# Fitting a minibinder to a colicin-like immunity protein

A surface that mixes acidic and hydrophobic side chains poses a chemical problem: a binder must cover the nonpolar patches without stranding the charges beside them. Here that surface belongs to a self-protective colicin-like immunity protein from Flavobacteriaceae, or possibly one domain of it, and the binder is a helical protein of 91 residues. All structures and changes in binding described here come from computation rather than measurement.

Target sequence: MEVRLKKNTIDYLLNALNRENEDIFLQLKLNEKSILDSAGYNFKIEEDLADVIRDWAMDKQQIVGFDEDYELTNEGEMLQEIIDKFYT

Starting binder: SKPLSEESKEKIREIGLRMLGRLVERMRSQGISEEEIEEVVDIFLDALEKGLEDEEAVDEAIEIAKAMGTPAGFRLAVYLMLLRRLIRKLR

Structure prediction before any mutation:
Amino acid sequence: MEVRLKKNTIDYLLNALNRENEDIFLQLKLNEKSILDSAGYNFKIEEDLADVIRDWAMDKQQIVGFDEDYELTNEGEMLQEIIDKFYT
Amino acid sequence: SKPLSEESKEKIREIGLRMLGRLVERMRSQGISEEEIEEVVDIFLDALEKGLEDEEAVDEAIEIAKAMGTPAGFRLAVYLMLLRRLIRKLR
């Protein structure tokens, strides 16, 4: 599938996966070469990998995504874009 | 405000059950009691089942979760908010 993410969301995703899941990070790094086309920040991803990343993002959302007033944090905004865009 | 298709309901159930599994794993790793985990599971499953036909059931479950006033209740409320967003997206 092809998805479009904001640049800051792509940077966040790559950095967070590099820290938390090297295997997924390496799979995305291979796809990053095709994403480095600045024309659209388009992101080609296999549906199975998209499901795994969305599930990771949902889990992380309940850790860092909301403040004590149930408002989205900056991390929460980027995670929400990933969650919304990675439905298969 | 169209009703959910059967295909969308199946997708929401699948994703919702994976969310619940992750929530349970997280609560166990944090040492939350099996009794409290069971309460959270019951609330989430009821909201998931009813929410496919009536989105207000998810809103009510969110308020119940917020009212718990515990870390488990906070996580439950966030996951129910994600469920509500999924339902709205696929409507």

The binder meets the target mainly through its helices 1 and 4. Each mutant is compared with its parent, the best design up to that point, and every substitution is in the binder.

## The aromatic loop and the neighbouring helix

F74R replaces a helix 4 phenylalanine that rests against the target's loop residues F66, D67 and Y70. In short, the mutant is predicted to bind less well. The arginine keeps contact with target Y70 and hydrogen-bonds to the backbone of F66 and D67, but these bonds apparently do not repay the loss of a ring among aromatic neighbours.

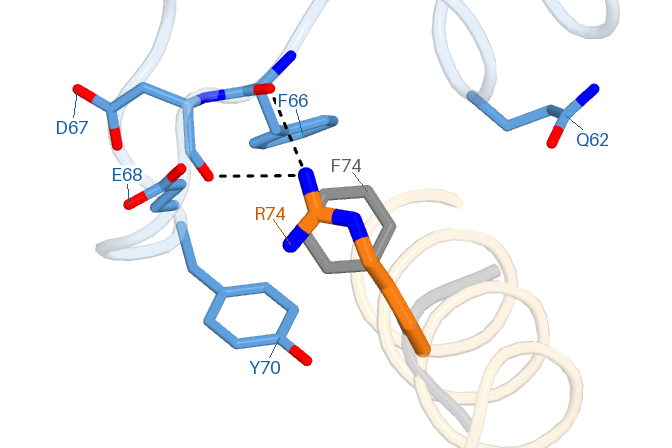
F74R near target F66, D67 and Y70, with the old side chain in gray, the new one in orange and target residues in blue. These views use one predicted model apiece and draw its polar contacts as dashes; the text counts only contacts that most of the models share.

R75Q shortens a helix 4 side chain that lies along target Q62 and hydrogen-bonds to it. For this mutant, predicted affinity falls relative to the parent. The glutamine only grazes target Q62, so arginine's reach probably matters, and its charge may also suit this acidic target.

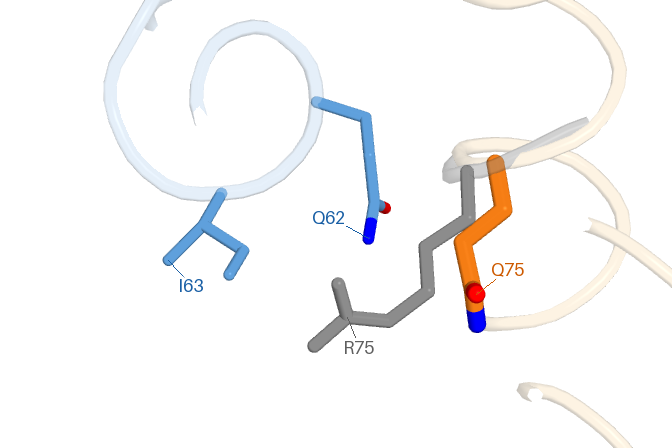
R75Q beside target Q62 and I63.

The next mutant combines M19L, at a helix 1 methionine touching target M58, with F74K, at the ring against the target's aromatic loop. With both, the binder is predicted to hold the target far less firmly. No reliable bound arrangement emerges. Losing the ring again may contribute, but the effects of the two substitutions cannot be separated.

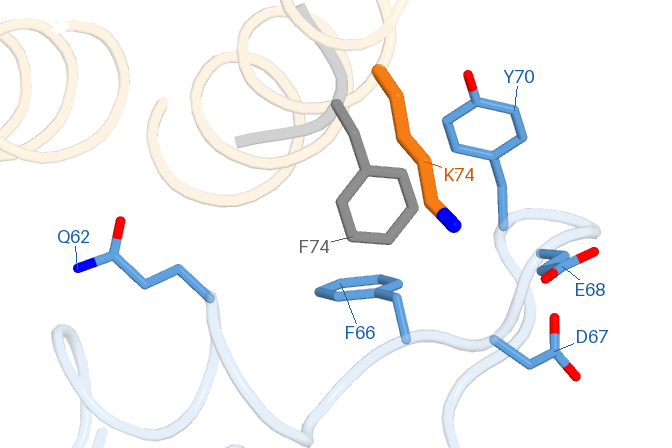
F74K near target F66, D67 and Y70.

I15L alters a helix 1 residue that contacts target M58 and Y87. The substitution is of interest because it impairs predicted binding. Leucine retains target Y87 but loses M58, as does binder L82. Since the two side chains are isomers, branching rather than hydrophobicity seems to decide the fit.

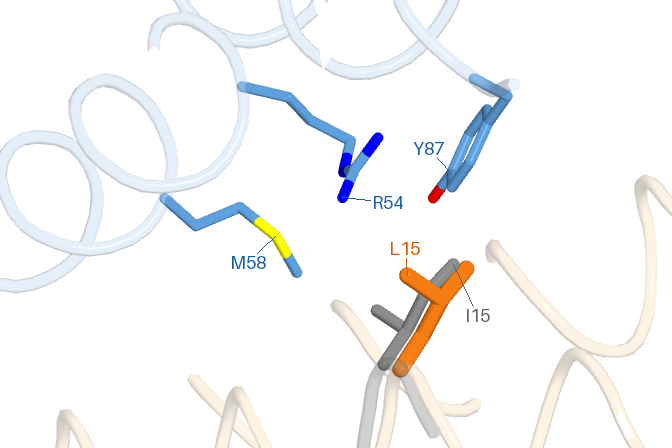
I15L among target R54, M58 and Y87.

V78H puts an imidazole in place of a helix 4 valine nestled against target Q62 and F66. The predicted result is much weaker binding. The complex can no longer be modelled with confidence, which suggests that this spot cannot accept a larger, more polar ring.

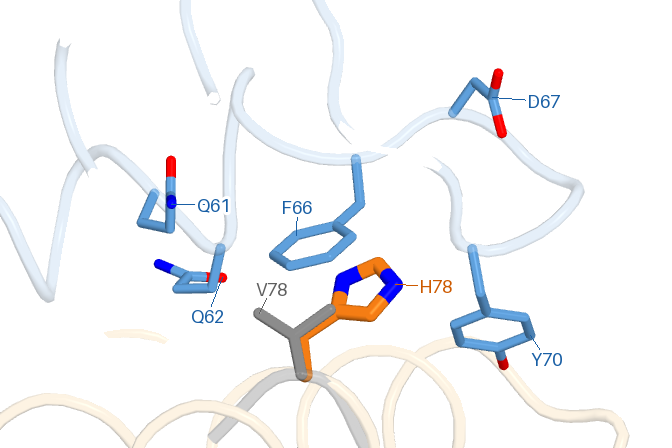
V78H laid onto the parent's pose, near target Q62, F66 and Y70.

## The middle of helix 4

L82E introduces an acid where leucine touches target M58 and Q61. This mutant's computed affinity drops below the parent's. The glutamate hydrogen-bonds to target Q80 and Y87 and contacts I83, but it also sits near the negative charge of target D84. Repulsion is a plausible cause, along with lost contacts between binder I15, F74 and K89 and target M58, D67 and D84, respectively.

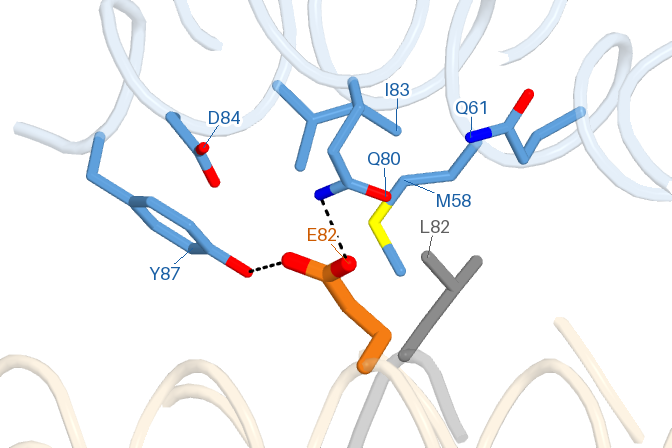
L82E among target M58, Q61, Q80, D84 and Y87.

L82Q replaces the same leucine, together with Y79M, which removes a tyrosine that hydrogen-bonds to target D59 and leans on Q62. With this pair, the modelled binder holds the target more firmly, and it becomes the parent. Binder M79 keeps the contact with target Q62, while Q82 hydrogen-bonds to target Q80. Binder R22, R26 and R75 gain contacts around target D59 and Q62, although K89 slips off target D84. An amide may supply hydrogen bonding without glutamate's repulsion, but neither substitution can be credited alone.

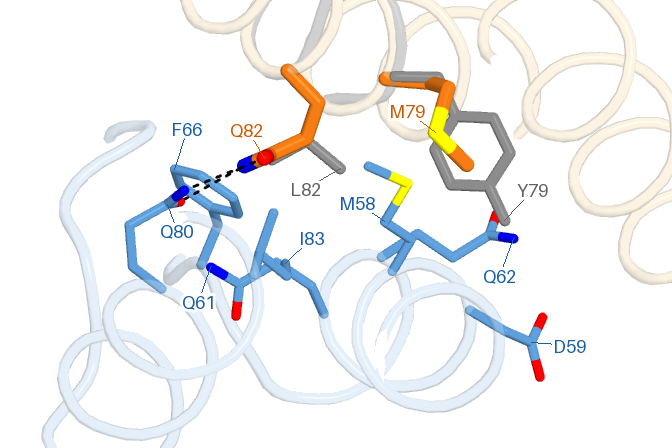
L82Q and Y79M near target M58, D59, Q61, Q62 and Q80.

Q82P exchanges that glutamine, the partner of target Q80, for proline. The change is notable because it severely impairs predicted binding. No dependable pose is found. Proline cannot make the side-chain hydrogen bond, and its lack of a backbone NH probably disturbs helix 4 as well.

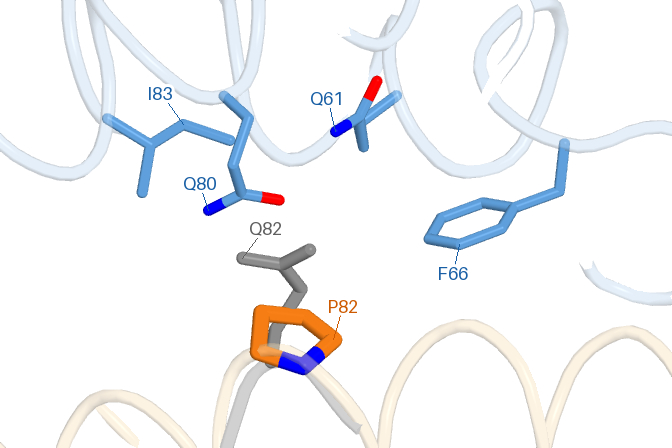
Q82P laid onto the parent's pose, near target Q61, F66, Q80 and I83.

L86F enlarges a helix 4 leucine that touches target Y87. In brief, binding is predicted to be worse. The phenylalanine still meets target Y87, but binder R85 loses its close fit against target D84. The rigid ring may unsettle its neighbour while finding no new partner.

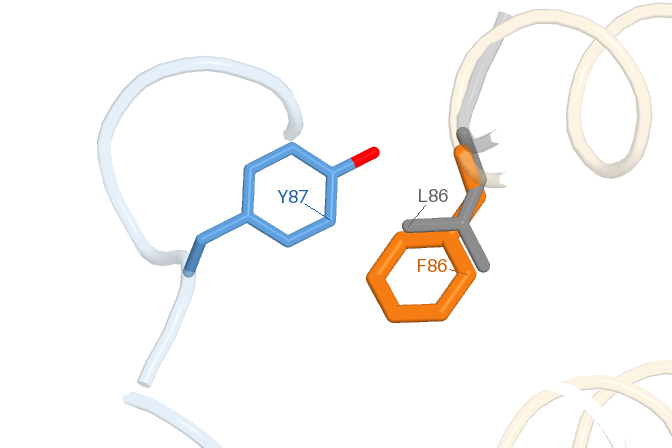
L86F beside target Y87.

V78A trims the valine, which in this parent contacts target Q62, F66 and Y70. Predicted affinity falls steeply for this mutant. Alanine reaches only target F66, and the binder's R26 and R85 also lose contacts. Taken with V78H, this suggests a snug site that needs a nonpolar side chain of about valine's size.

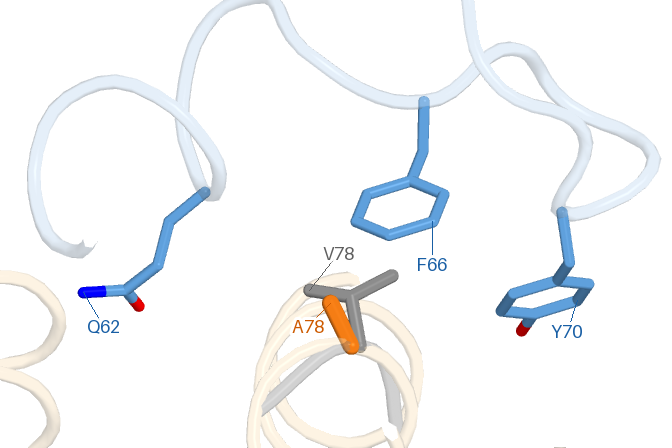
V78A against target Q62, F66 and Y70.

## Around target D84 and Y87

R85Y replaces a helix 4 arginine that lies against target Q80 and D84 and forms a salt bridge with the latter. With tyrosine, the binder is expected to hold the target more firmly, and this mutant is the new parent. The ring rests on target D84 and hydrogen-bonds to it, perhaps offering a better fit than the flexible arginine. Other contacts shift too: binder R22 gains a salt bridge to target D59, R26 draws away from target Q62 and I63, and K11 trades a hydrogen bond to target T88 for a place near Y87 and R54.

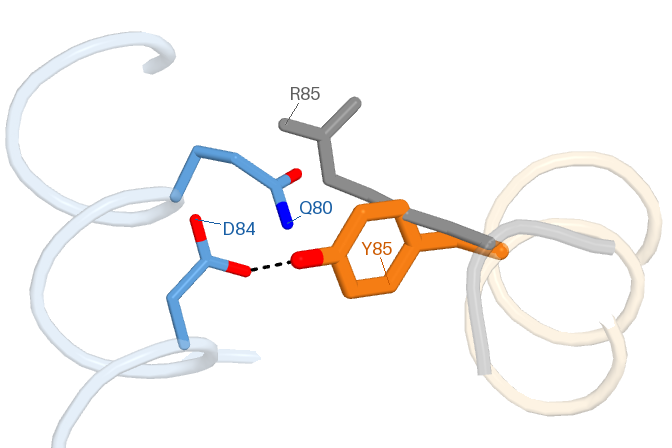
R85Y beside target Q80 and D84.

L86R puts a positive charge on a residue that, in the current parent, touches target M58. It deserves attention because it improves predicted binding, and it is carried forward. The arginine forms a salt bridge with target D84 while lying along Y87, and binder M79 regains contact with target Q62. Unlike phenylalanine, arginine can serve both the acid and the ring, which probably explains the gain.

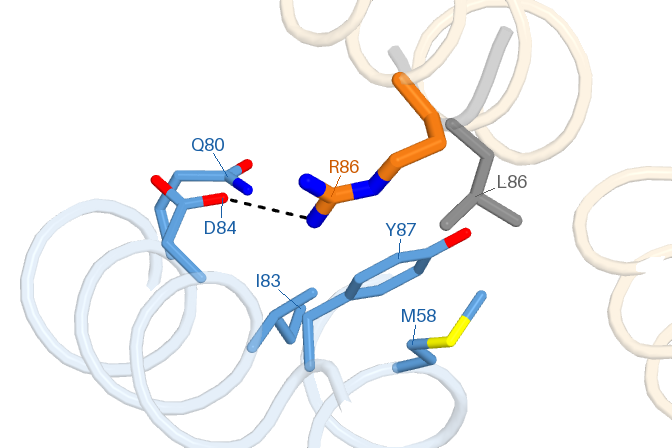
L86R near target M58, D84 and Y87.

K11I removes a helix 1 lysine that now rests on target Y87 and hydrogen-bonds to the backbone and side chain of T88, though it is close to positively charged target R54. The predicted outcome is weaker binding. Isoleucine makes no lasting contact with the target, and binder I15 and L90 lose target R54 and Y87, respectively. The lysine's bonds appear to outweigh any repulsion.

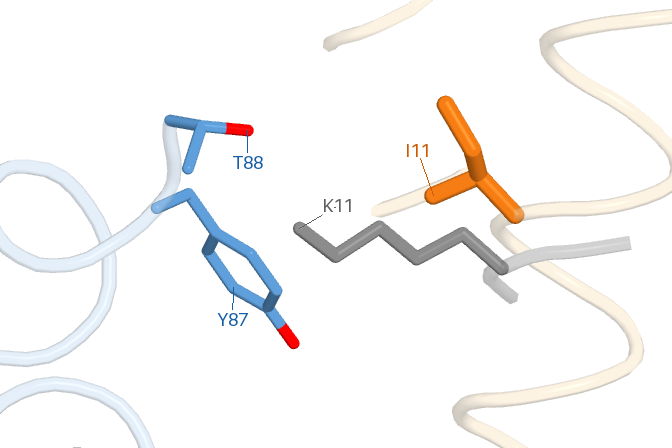
K11I near target Y87 and T88.

## Helix 4 and the edges of the site

M81K places a charge where a helix 4 methionine lies against target F66 and Y70. For this mutant, computed affinity is far below the parent's. The prediction settles on no trustworthy complex. A likely reason is the cost of taking an ammonium group out of water and setting it in a hydrophobic patch.

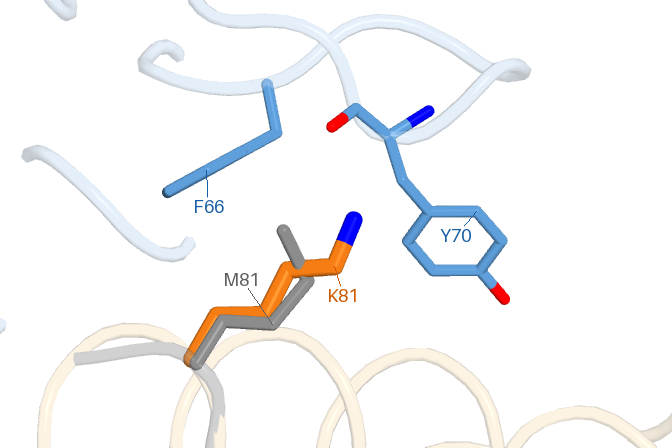
M81K laid onto the parent's pose, beside target F66 and Y70.

K11E reverses the charge beside target Y87 and T88, while Y85S removes the ring that contacts target Q80 and D84. With the two together, the binder's predicted hold weakens. Binder E11 merely brushes target Y87, S85 scarcely reaches target Q80, and the salt bridge from binder R86 to target D84 disappears. Both new side chains seem poorly suited to keeping the old contacts, though their shares of the loss are unknown.

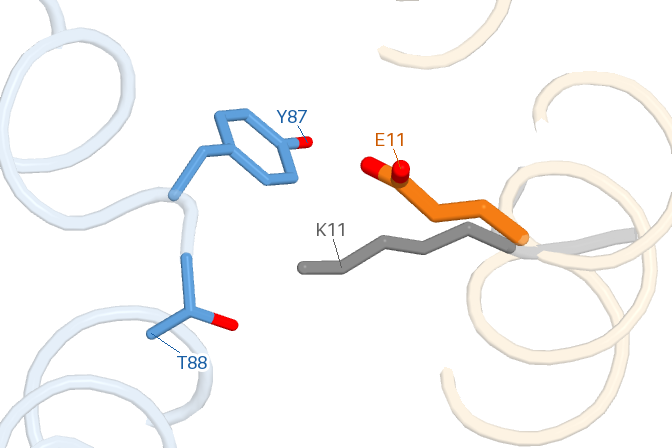
K11E near target Y87 and T88.

M79R changes the methionine that leans on target Q62. The substitution is instructive because it greatly impairs modelled binding. The binder adopts a different pose, with the arginine against target F66. The contacts do not reveal why it moves, but added positive charge evidently is not favored everywhere on this acidic surface.

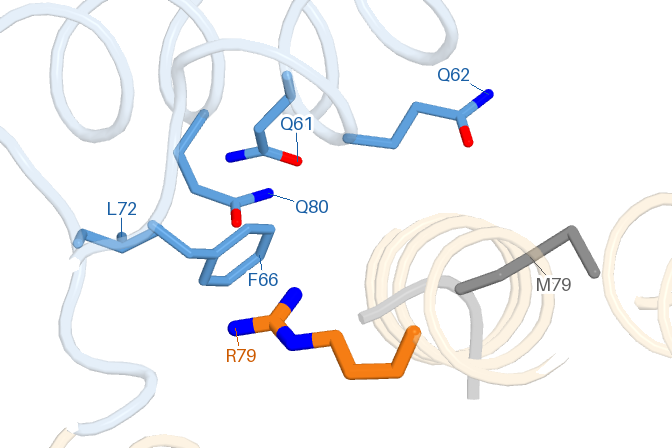
M79R near target Q61, Q62, F66, L72 and Q80.

Y85H substitutes a smaller ring for the tyrosine that touches target Q80 and hydrogen-bonds to D84. In short, binding is predicted to be about the same, and the parent is kept. Histidine lies against both target residues and hydrogen-bonds to each, while binder K89 loses its salt bridge to target D84. Either polar ring seems able to fill this position.

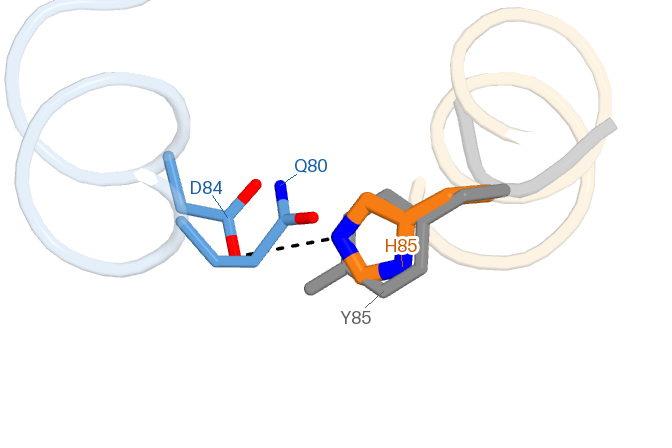
Y85H beside target Q80 and D84.

## What the target asks of a binder

The best design carries Y79M, L82Q, R85Y and L86R. It is predicted to bind far better than the starting design, with a confidently modelled interface.

Final binder: SKPLSEESKEKIREIGLRMLGRLVERMRSQGISEEEIEEVVDIFLDALEKGLEDEEAVDEAIEIAKAMGTPAGFRLAVMLMQLRYRIRKLR

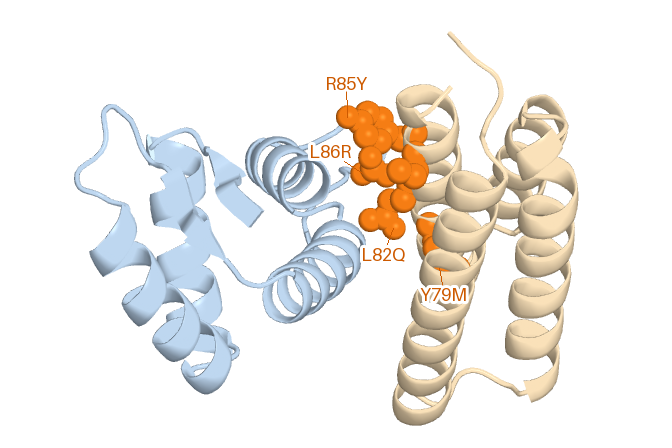
The whole final complex, with the target in pale blue, the binder in pale orange and the side chains that differ from the start as orange spheres.

The predictions favor nonpolar cover for the target's F66 and Y70: an aromatic ring at binder position 74, a compact valine at 78 and methionine at 81. Target M58 is served by binder I15 and M19, with isoleucine preferred to leucine at 15. Binder M79 and Q82 are favored as a pair, and in the final model the glutamine hydrogen-bonds to target Q61, Q62 and the backbone of M58.

Around these contacts, the predictions favor long basic side chains with a partner in reach. Binder R18, R22 and R26 meet target D55 and D59, binder R86 and K89 meet target D84, and binder K11 bonds to target T88. Arginine is also preferred to glutamine at binder position 75, while 85 suits a hydrogen-bonding ring such as tyrosine or histidine.

They argue against positive charge at binder positions 74, 79 and 81, an acid or proline at 82, phenylalanine at 86, and either shrinking valine 78 or replacing it with a polar ring.